# Nanobody substitutions against a (2Fe-2S) ferredoxin domain-containing protein

The target was a (2Fe-2S) ferredoxin domain-containing protein from Bacillota.

Target sequence: MVTVQICVGSSCYLRGAPRIIDKLQELVADHGLSNRLILKGSFCLEQCTKGGVTLFINDDLLTGVRYEDIPELFASKILPAVKDVSG

Starting nanobody, numbered sequentially along the chain: QVQLQESGGGLVQAGGSLRLSCAASAALSSFGYHGWYRQAPGKERAAAAAAYKGLEVDAADSVKGRFTISRDNAKNTVYLQMNSLKPEDTAVYYCAAILDDDYDREYWGQGTQVTVSS

The two are predicted to dock like this:
Amino acid sequence: MVTVQICVGSSCYLRGAPRIIDKLQELVADHGLSNRLILKGSFCLEQCTKGGVTLFINDDLLTGVRYEDIPELFASKILPAVKDVSG
Amino acid sequence: QVQLQESGGGLVQAGGSLRLSCAASAALSSFGYHGWYRQAPGKERAAAAAAYKGLEVDAADSVKGRFTISRDNAKNTVYLQMNSLKPEDTAVYYCAAILDDDYDREYWGQGTQVTVSS
């Protein structure tokens, strides 16, 4: 089970956190990952940047994530993490 | 223009409960995000609870299991139920919201004081 946390602090939602959440939910459904990947919100009080949204993929911190980055991030970071855990 | 108004703050003994209300001037279905924030004396404003449509949100560790966010669509009101209150919960509490179709606009209430005595 891979956990992806999206920072929902005030700075992060200004950079499109709701749009990113919607897109990630779409990608999870499209790839049939509902049983292998958890999306959740978190409080990343000191980790948000003004240039984007902060995410955690398990324990890996990613800052400055924008809506436009999500398709590539999903393919390059999230899908490999799901495959590694699932075996 | 959306307006948010908090109420329900006050003085309470440790171990007690309060329910804060945030009345909105627009239908709650218009918002993709609702959040409660607090600012204790000498500290930075911190998120306490939030709700996103269709997403589970972890509570902050300091309030885990004690605070619950909810809403009443008919009254256009979002609530924060605070149980097992501690002196450390003393702060000004603010509600915030973002419109579902306008992610660049955030709205804030004026704040309500919560004071927890030991």
């Amino acid at each position: 089970m891979v956990t992806v946390q999206i920072c929902v602090g005030s700075s992060c939602y200004l950079r499109g956190a709701p749009r990113i959440i919607d897109k990630l939910q779409e990608l999870v459904a499209d790839h049939g990952l509902s049983n292998r990947l958890i999306l959740k919100g978190s409080f990343c009080l000191e980790q948000c940047t003004k240039g984007g949204v902060t995410l955690f993929i398990n324990d890996d911190l990613l800052t400055g994530v924008r809506y436009e980055d999500i398709p590539e991030l999903f393919a390059s970071k999230i899908l490999p993490a799901v495959k590694d855990v699932s075996g | 223009q959306v307006q948010l108004q908090e109420s329900g703050g006050g003085l309470v003994q440790a171990g007690g409960s309060l329910r804060l209300s945030c009345a909105a001037s627009a239908a709650l279905s218009s918002f993709g995000y609702h959040g409660w924030y607090r600012q204790a004396p000498g500290k930075e404003r911190a998120a306490a609870a939030a709700a996103y449509k269709g997403l589970e949100v972890d509570a902050a560790d300091s309030v885990k299991g004690r605070f619950t966010i909810s809403r009443d669509n008919a009254k256009n009101t979002v609530y924060l139920q605070m149980n097992s209150l501690k002196p450390e919960d003393t702060a000004v509490y603010y509600c915030a919201a973002i419109l579902d179709d306008d992610y660049d606009r955030e709205y804030w209430g004026q704040g309500t004081q919560v004071t927890v005595s030991s």

None of these binders was made or assayed, so all structures and effects on binding are predictions.

## CDR1 and CDR2 at the target's helices and strands

The first mutant combined G to R at position 32, Y to E at position 52 and D to E at position 58. It outperformed the starting design in silico and became the running best. In CDR1, G32 had made no steady contact, whereas R32 formed a salt bridge with target D22, hydrogen-bonded to Y13 and the backbone of P18, and lay against both. In CDR2, Y52 had touched target V8, P18 and I21; E52 kept I21 and instead met Y13 with a hydrogen bond. E58, like D58, formed a salt bridge with target K40 and a backbone hydrogen bond with G41.

Elsewhere, binder Y33 and V57 gained contact with target V8, while binder E106 lost L14. The new polar bonds offered a plausible explanation, but no single substitution could be credited.

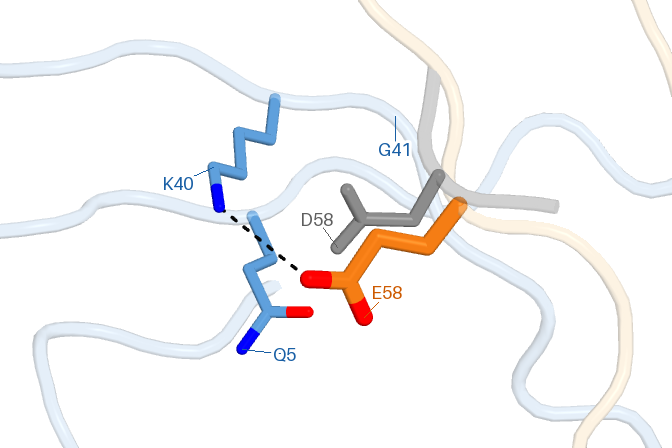
D to E at position 58 near target Q5, K40 and G41, with the old side chain gray, the new one orange and target residues blue. Only one of the repeated predictions is pictured each time, with dashes for its possible hydrogen bonds; the text follows the consensus of the predictions, so the two can differ.

Y to P at position 33, in CDR1, was predicted to weaken binding relative to the running best. Y33 had rested against target V8 and Y13 and hydrogen-bonded to the backbone of V8. The mutant could not be placed reliably on the target. Proline has neither the reach nor the hydroxyl of tyrosine, which may have accounted for the loss.

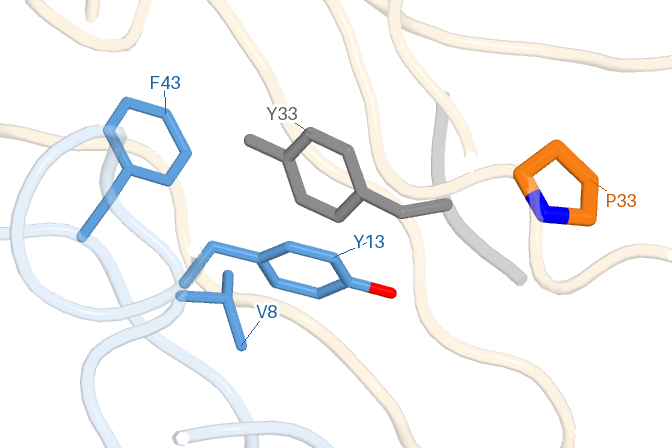
Y to P at position 33, with target V8, Y13 and F43.

Predicted affinity was also lower with V to replace the arginine, that is, R to V at position 32. No dependable binding arrangement emerged. A short, nonpolar valine could not be expected to reproduce the salt bridge to target D22 or the hydrogen bonds to Y13 and P18.

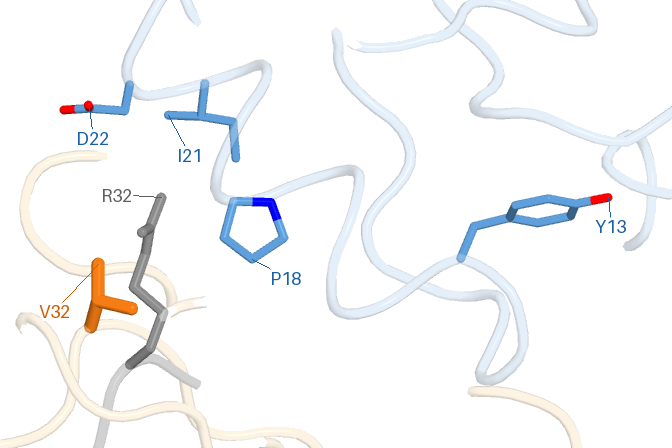
R to V at position 32, with target Y13, P18, I21 and D22.

## CDR3 along the target's helices

I to V at position 98 was predicted to strengthen binding, and the mutant became the running best. Both residues lay against target Y13, so the contact survived the removal of a methyl group. Binder E106 also gained contact with target S10. The smaller side chain may have let CDR3 settle more closely, although the contacts at position 98 did not explain the gain.

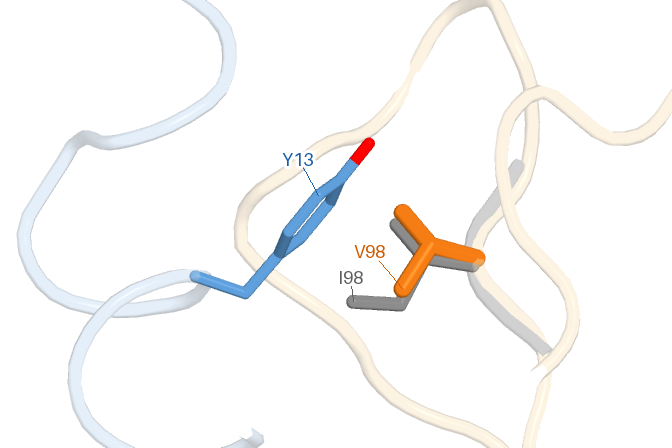
I to V at position 98, beside target Y13.

The next mutant, Y to I at position 103, outperformed the running best in silico and replaced it. Y103 had touched only target P18 in the preceding design, while I103 touched both P18 and R19. A branched aliphatic side chain may have fitted better against the proline ring and the hydrocarbon portion of the arginine.

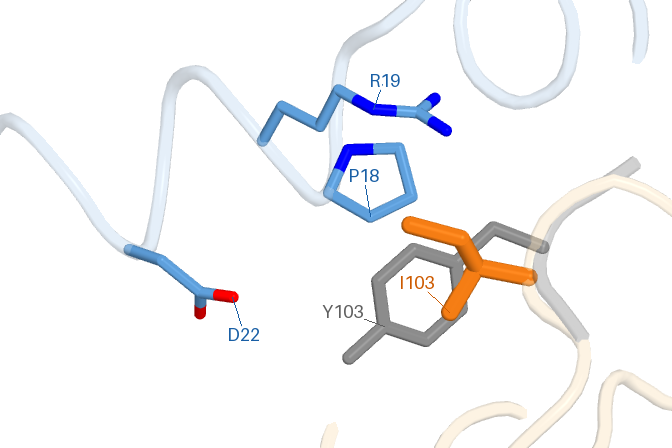
Y to I at position 103, with target P18, R19 and D22.

## CDR1 around target V8, Y13 and D22

With Y to I at position 33, predicted affinity was much lower. The mutant had no well-defined position on the target. Isoleucine preserved hydrophobic character but offered no aromatic ring for target V8 and Y13 and no hydroxyl for the V8 backbone. Together with the proline result, this suggested that a nonpolar side chain alone was insufficient here.

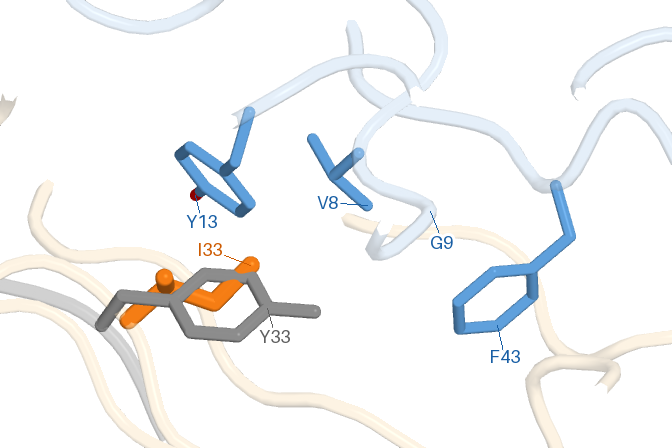
Y to I at position 33, with target V8, G9, Y13 and F43.

R to K at position 32 was predicted to weaken binding sharply, and the resulting complex was uncertain. In the running best, R32 touched target P18 while bonding to Y13 and D22. Lysine kept the positive charge, but its compact amino group probably could not span these partners as the broad, flat guanidinium group of arginine did.

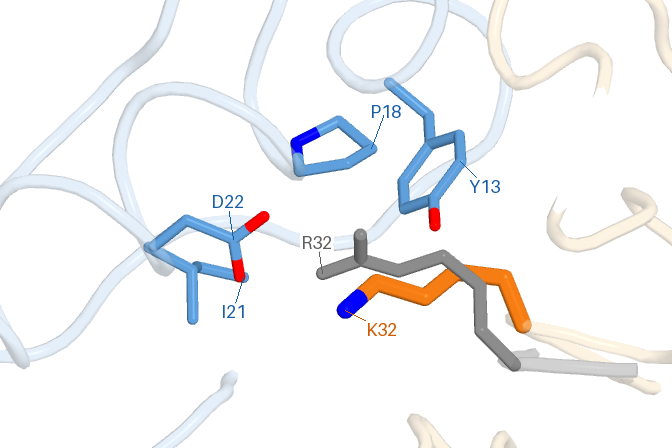
R to K at position 32, with target Y13, P18, I21 and D22.

R to N at position 32 likewise underperformed in silico by a wide margin, with no trustworthy placement. Asparagine can form hydrogen bonds, but it is short and neutral, and so could not replace the salt bridge to target D22.

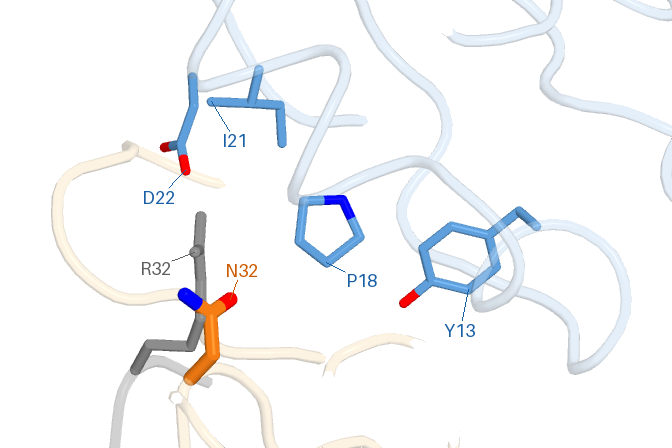
R to N at position 32, with target Y13, P18, I21 and D22.

## The CDR loops across the target surface

A mutant combining E to Y at position 52, G to A at position 54 and E to D at position 106 had far lower predicted affinity. Before these substitutions, E52 had hydrogen-bonded to target Y13 and touched I21, the G54 backbone had bonded to Q25, and E106 had bonded to S10 and touched L14. The mutant did not settle into a credible complex. Added bulk in CDR2 or shorter reach in CDR3 could have contributed, but their effects could not be separated.

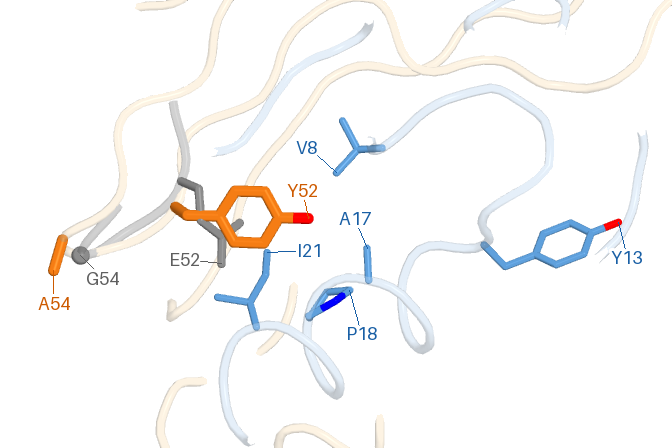
E to Y at position 52 and G to A at position 54, with target V8, Y13, A17, P18 and I21.

R to F at position 32 was predicted to weaken binding greatly. How this mutant would sit on the target remained unresolved. Phenylalanine supplied a large, flat group that could in principle lie against target P18, but nothing to bond with Y13 or D22. Bulk was apparently no substitute for the polar end of arginine.

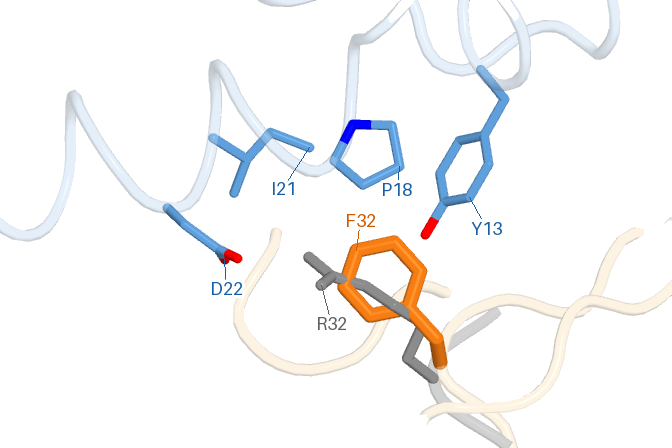
R to F at position 32, laid onto the earlier design's pose, with target Y13, P18, I21 and D22.

Predicted affinity fell steeply with V to P at position 57, and no reliable complex was obtained. V57 had touched target V8, G41 and F43, and lay between binder E56 and E58, whose backbones both bonded to G41. This resembled the pairing of adjacent strands, which proline tends to disrupt because it restricts backbone angles and lacks an amide hydrogen.

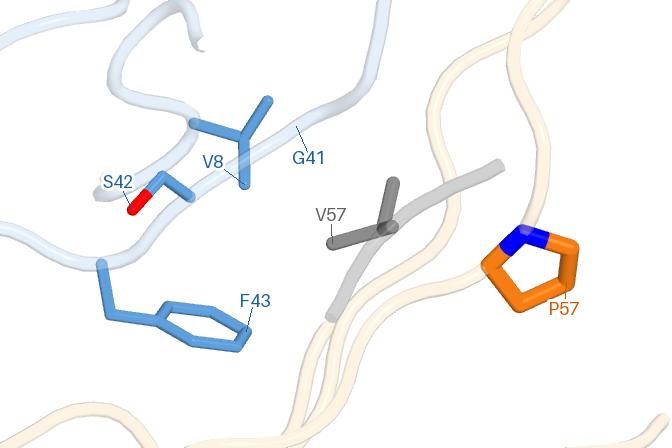
V to P at position 57, with target V8, G41, S42 and F43.

G to T at position 54 underperformed the running best in silico. T54 retained the backbone hydrogen bond to target Q25, so the contacts did not explain the decline. Glycine may have allowed a CDR2 conformation that was less comfortable for a branched residue.

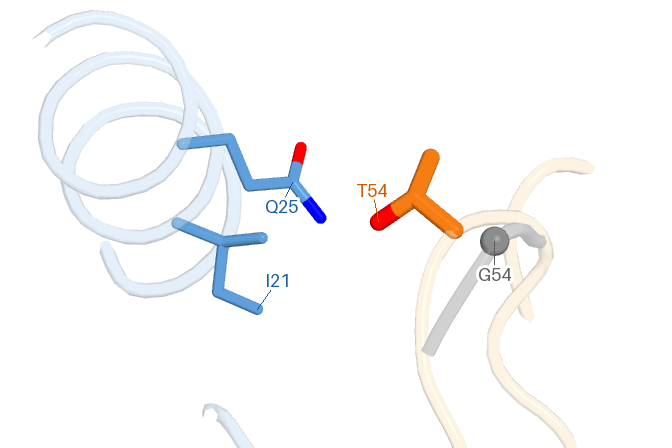
G to T at position 54, with target I21 and Q25.

For E to M at position 106, predicted affinity was higher, and this mutant became the running best. E106 had touched target S10 and L14 and hydrogen-bonded to S10. M106 gave up that bond but kept both contacts and added Y13. A flexible, nonpolar side chain probably suited the surface of Y13 and L14 better than a charged carboxylate, which is costly to withdraw from water.

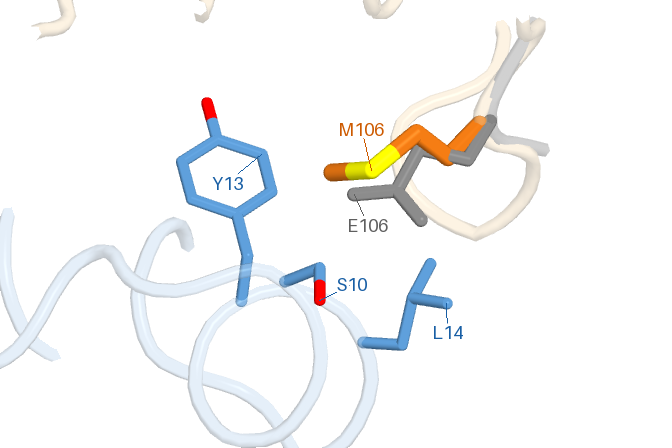
E to M at position 106, with target S10, Y13 and L14.

R to N at position 32, now made on the design carrying M106, was again predicted to weaken binding severely. This time the contacts could be read. N32 kept the hydrogen bond to target Y13 but lost the salt bridge to D22 and all contact with P18, including the bond to its backbone. This supported the inference that the value of arginine lay in engaging these partners together.

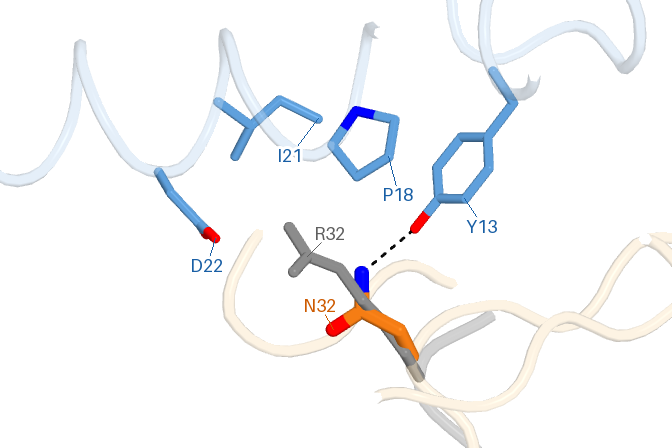
R to N at position 32 in the M106 design, with target Y13, P18, I21 and D22.

## CDR2 along the target's strand

L to P at position 55 underperformed heavily in silico and left the binding arrangement in doubt. L55 had nestled against target I21, L39 and K40, where helix met strand. Proline would cover less of this surface and might distort the backbone between binder G54 and E56, both of which hydrogen-bonded to the target.

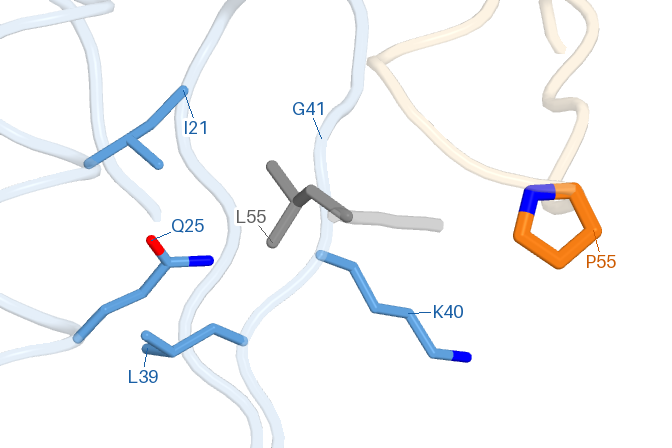
L to P at position 55, laid onto the earlier design's pose, with target I21, Q25, L39, K40 and G41.

Combining E to Y at position 52, V to H at position 57 and E to V at position 58 gave much lower predicted affinity. Y52 still touched target Y13 and I21, added P18, and hydrogen-bonded to D22 instead of Y13. H57 held none of the contacts that V57 had made with target V8, G41 and F43. V58 touched target G41, S42 and F43 but lost the K40 salt bridge and the backbone bond to G41.

Binder R32 also lost its interactions with target Y13 and P18. Y52 may have competed with it for space while the other substitutions loosened the strand pairing, although no one substitution could be blamed.

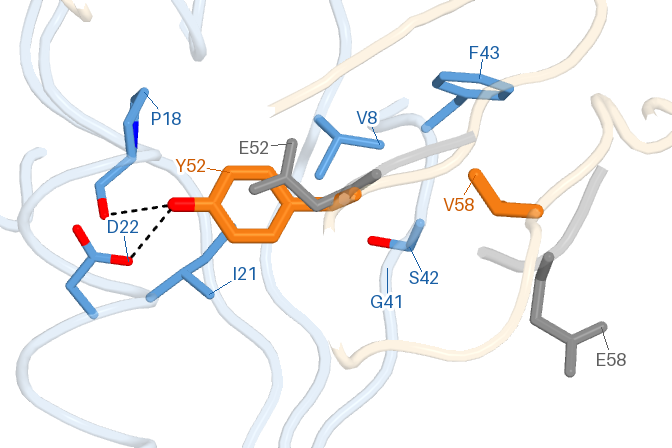
E to V at position 58 and E to Y at position 52, with target V8, P18, I21, D22, G41, S42 and F43.

L to Y at position 55 was predicted to weaken binding. Y55 kept the leucine's contacts with target I21, L39 and K40 and added G41. However, binder E52 lost contact with target I21, and binder G54 lost its bond to Q25. The larger ring seemed to gain its own contact by displacing its neighbors.

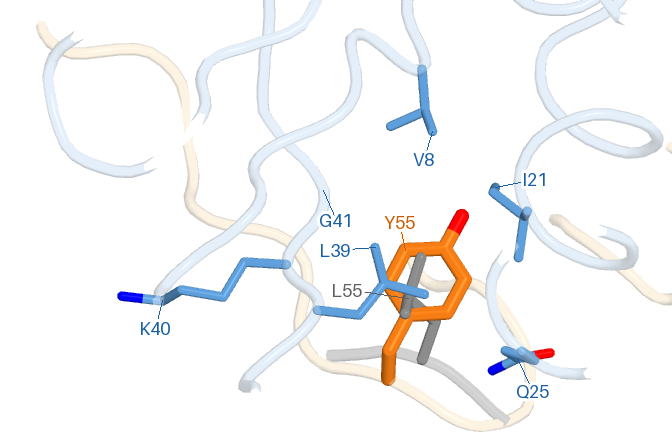
L to Y at position 55, with target V8, I21, Q25, L39, K40 and G41.

## CDR3 at target S10, Y13 and L14

M to Y at position 106 fell far short of the running best in silico. Y106 touched target S10, Y13 and L14 just as methionine had, while binder R32 lost its hydrogen bond to the backbone of target P18. The rigid ring may have shifted the interface, but the contacts did not fully explain so large a drop.

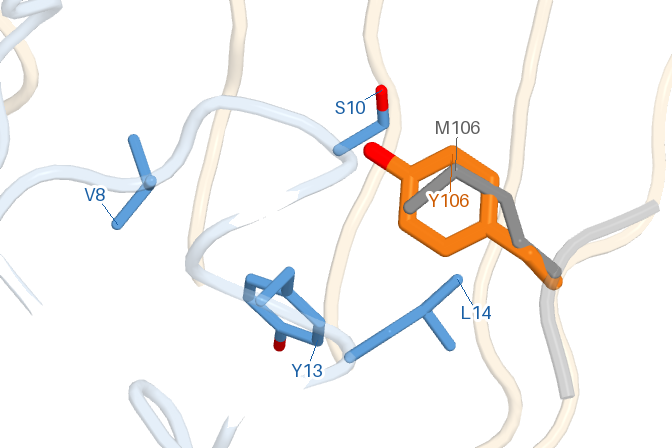
M to Y at position 106, with target V8, S10, Y13 and L14.

## What the predictions favor against this target

The best design overall carried R32, E52, E58, V98, I103 and M106. Its predicted affinity was far higher than that of the starting nanobody, and its interface was modelled with confidence.

Final sequence: QVQLQESGGGLVQAGGSLRLSCAASAALSSFRYHGWYRQAPGKERAAAAAAEKGLEVEAADSVKGRFTISRDNAKNTVYLQMNSLKPEDTAVYYCAAVLDDDIDRMYWGQGTQVTVSS

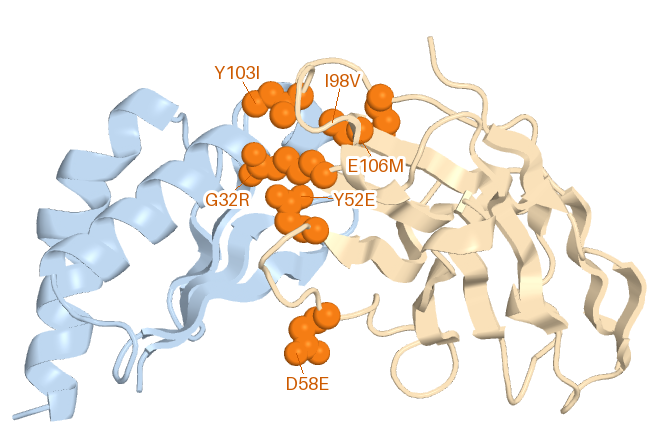
The final complex, with the target pale blue, the binder pale orange and side chains that differ from the start as orange spheres.

The predictions favored a binder that surrounded target Y13. In CDR1, this meant arginine at position 32, linking Y13, P18 and D22, and tyrosine at position 33, covering V8 and Y13 while bonding to the V8 backbone. Every replacement tried for either residue lowered predicted affinity, even the charge-preserving lysine at position 32.

In CDR2, the predictions favored glycine at position 54, leucine at 55 and valine at 57, with an undisturbed backbone pairing with target G41. Glutamates at positions 52 and 58 supplied a hydrogen bond to target Y13 and a salt bridge to K40, although neither was assessed alone.

In CDR3, aliphatic side chains of moderate size fared best: V98 against target Y13, I103 against P18 and R19, and M106 across S10, Y13 and L14. Unchanged binder residues completed the modelled interface, with D104 pairing with target R19, Y37 and W108 meeting S10, and A47 and A50 touching F43.

The predictions argued against proline at positions 33, 55 and 57, threonine at 54, and tyrosine at 55 and 106. Extra bulk or an added contact was a poor trade when it cost neighboring residues their hydrogen bonds.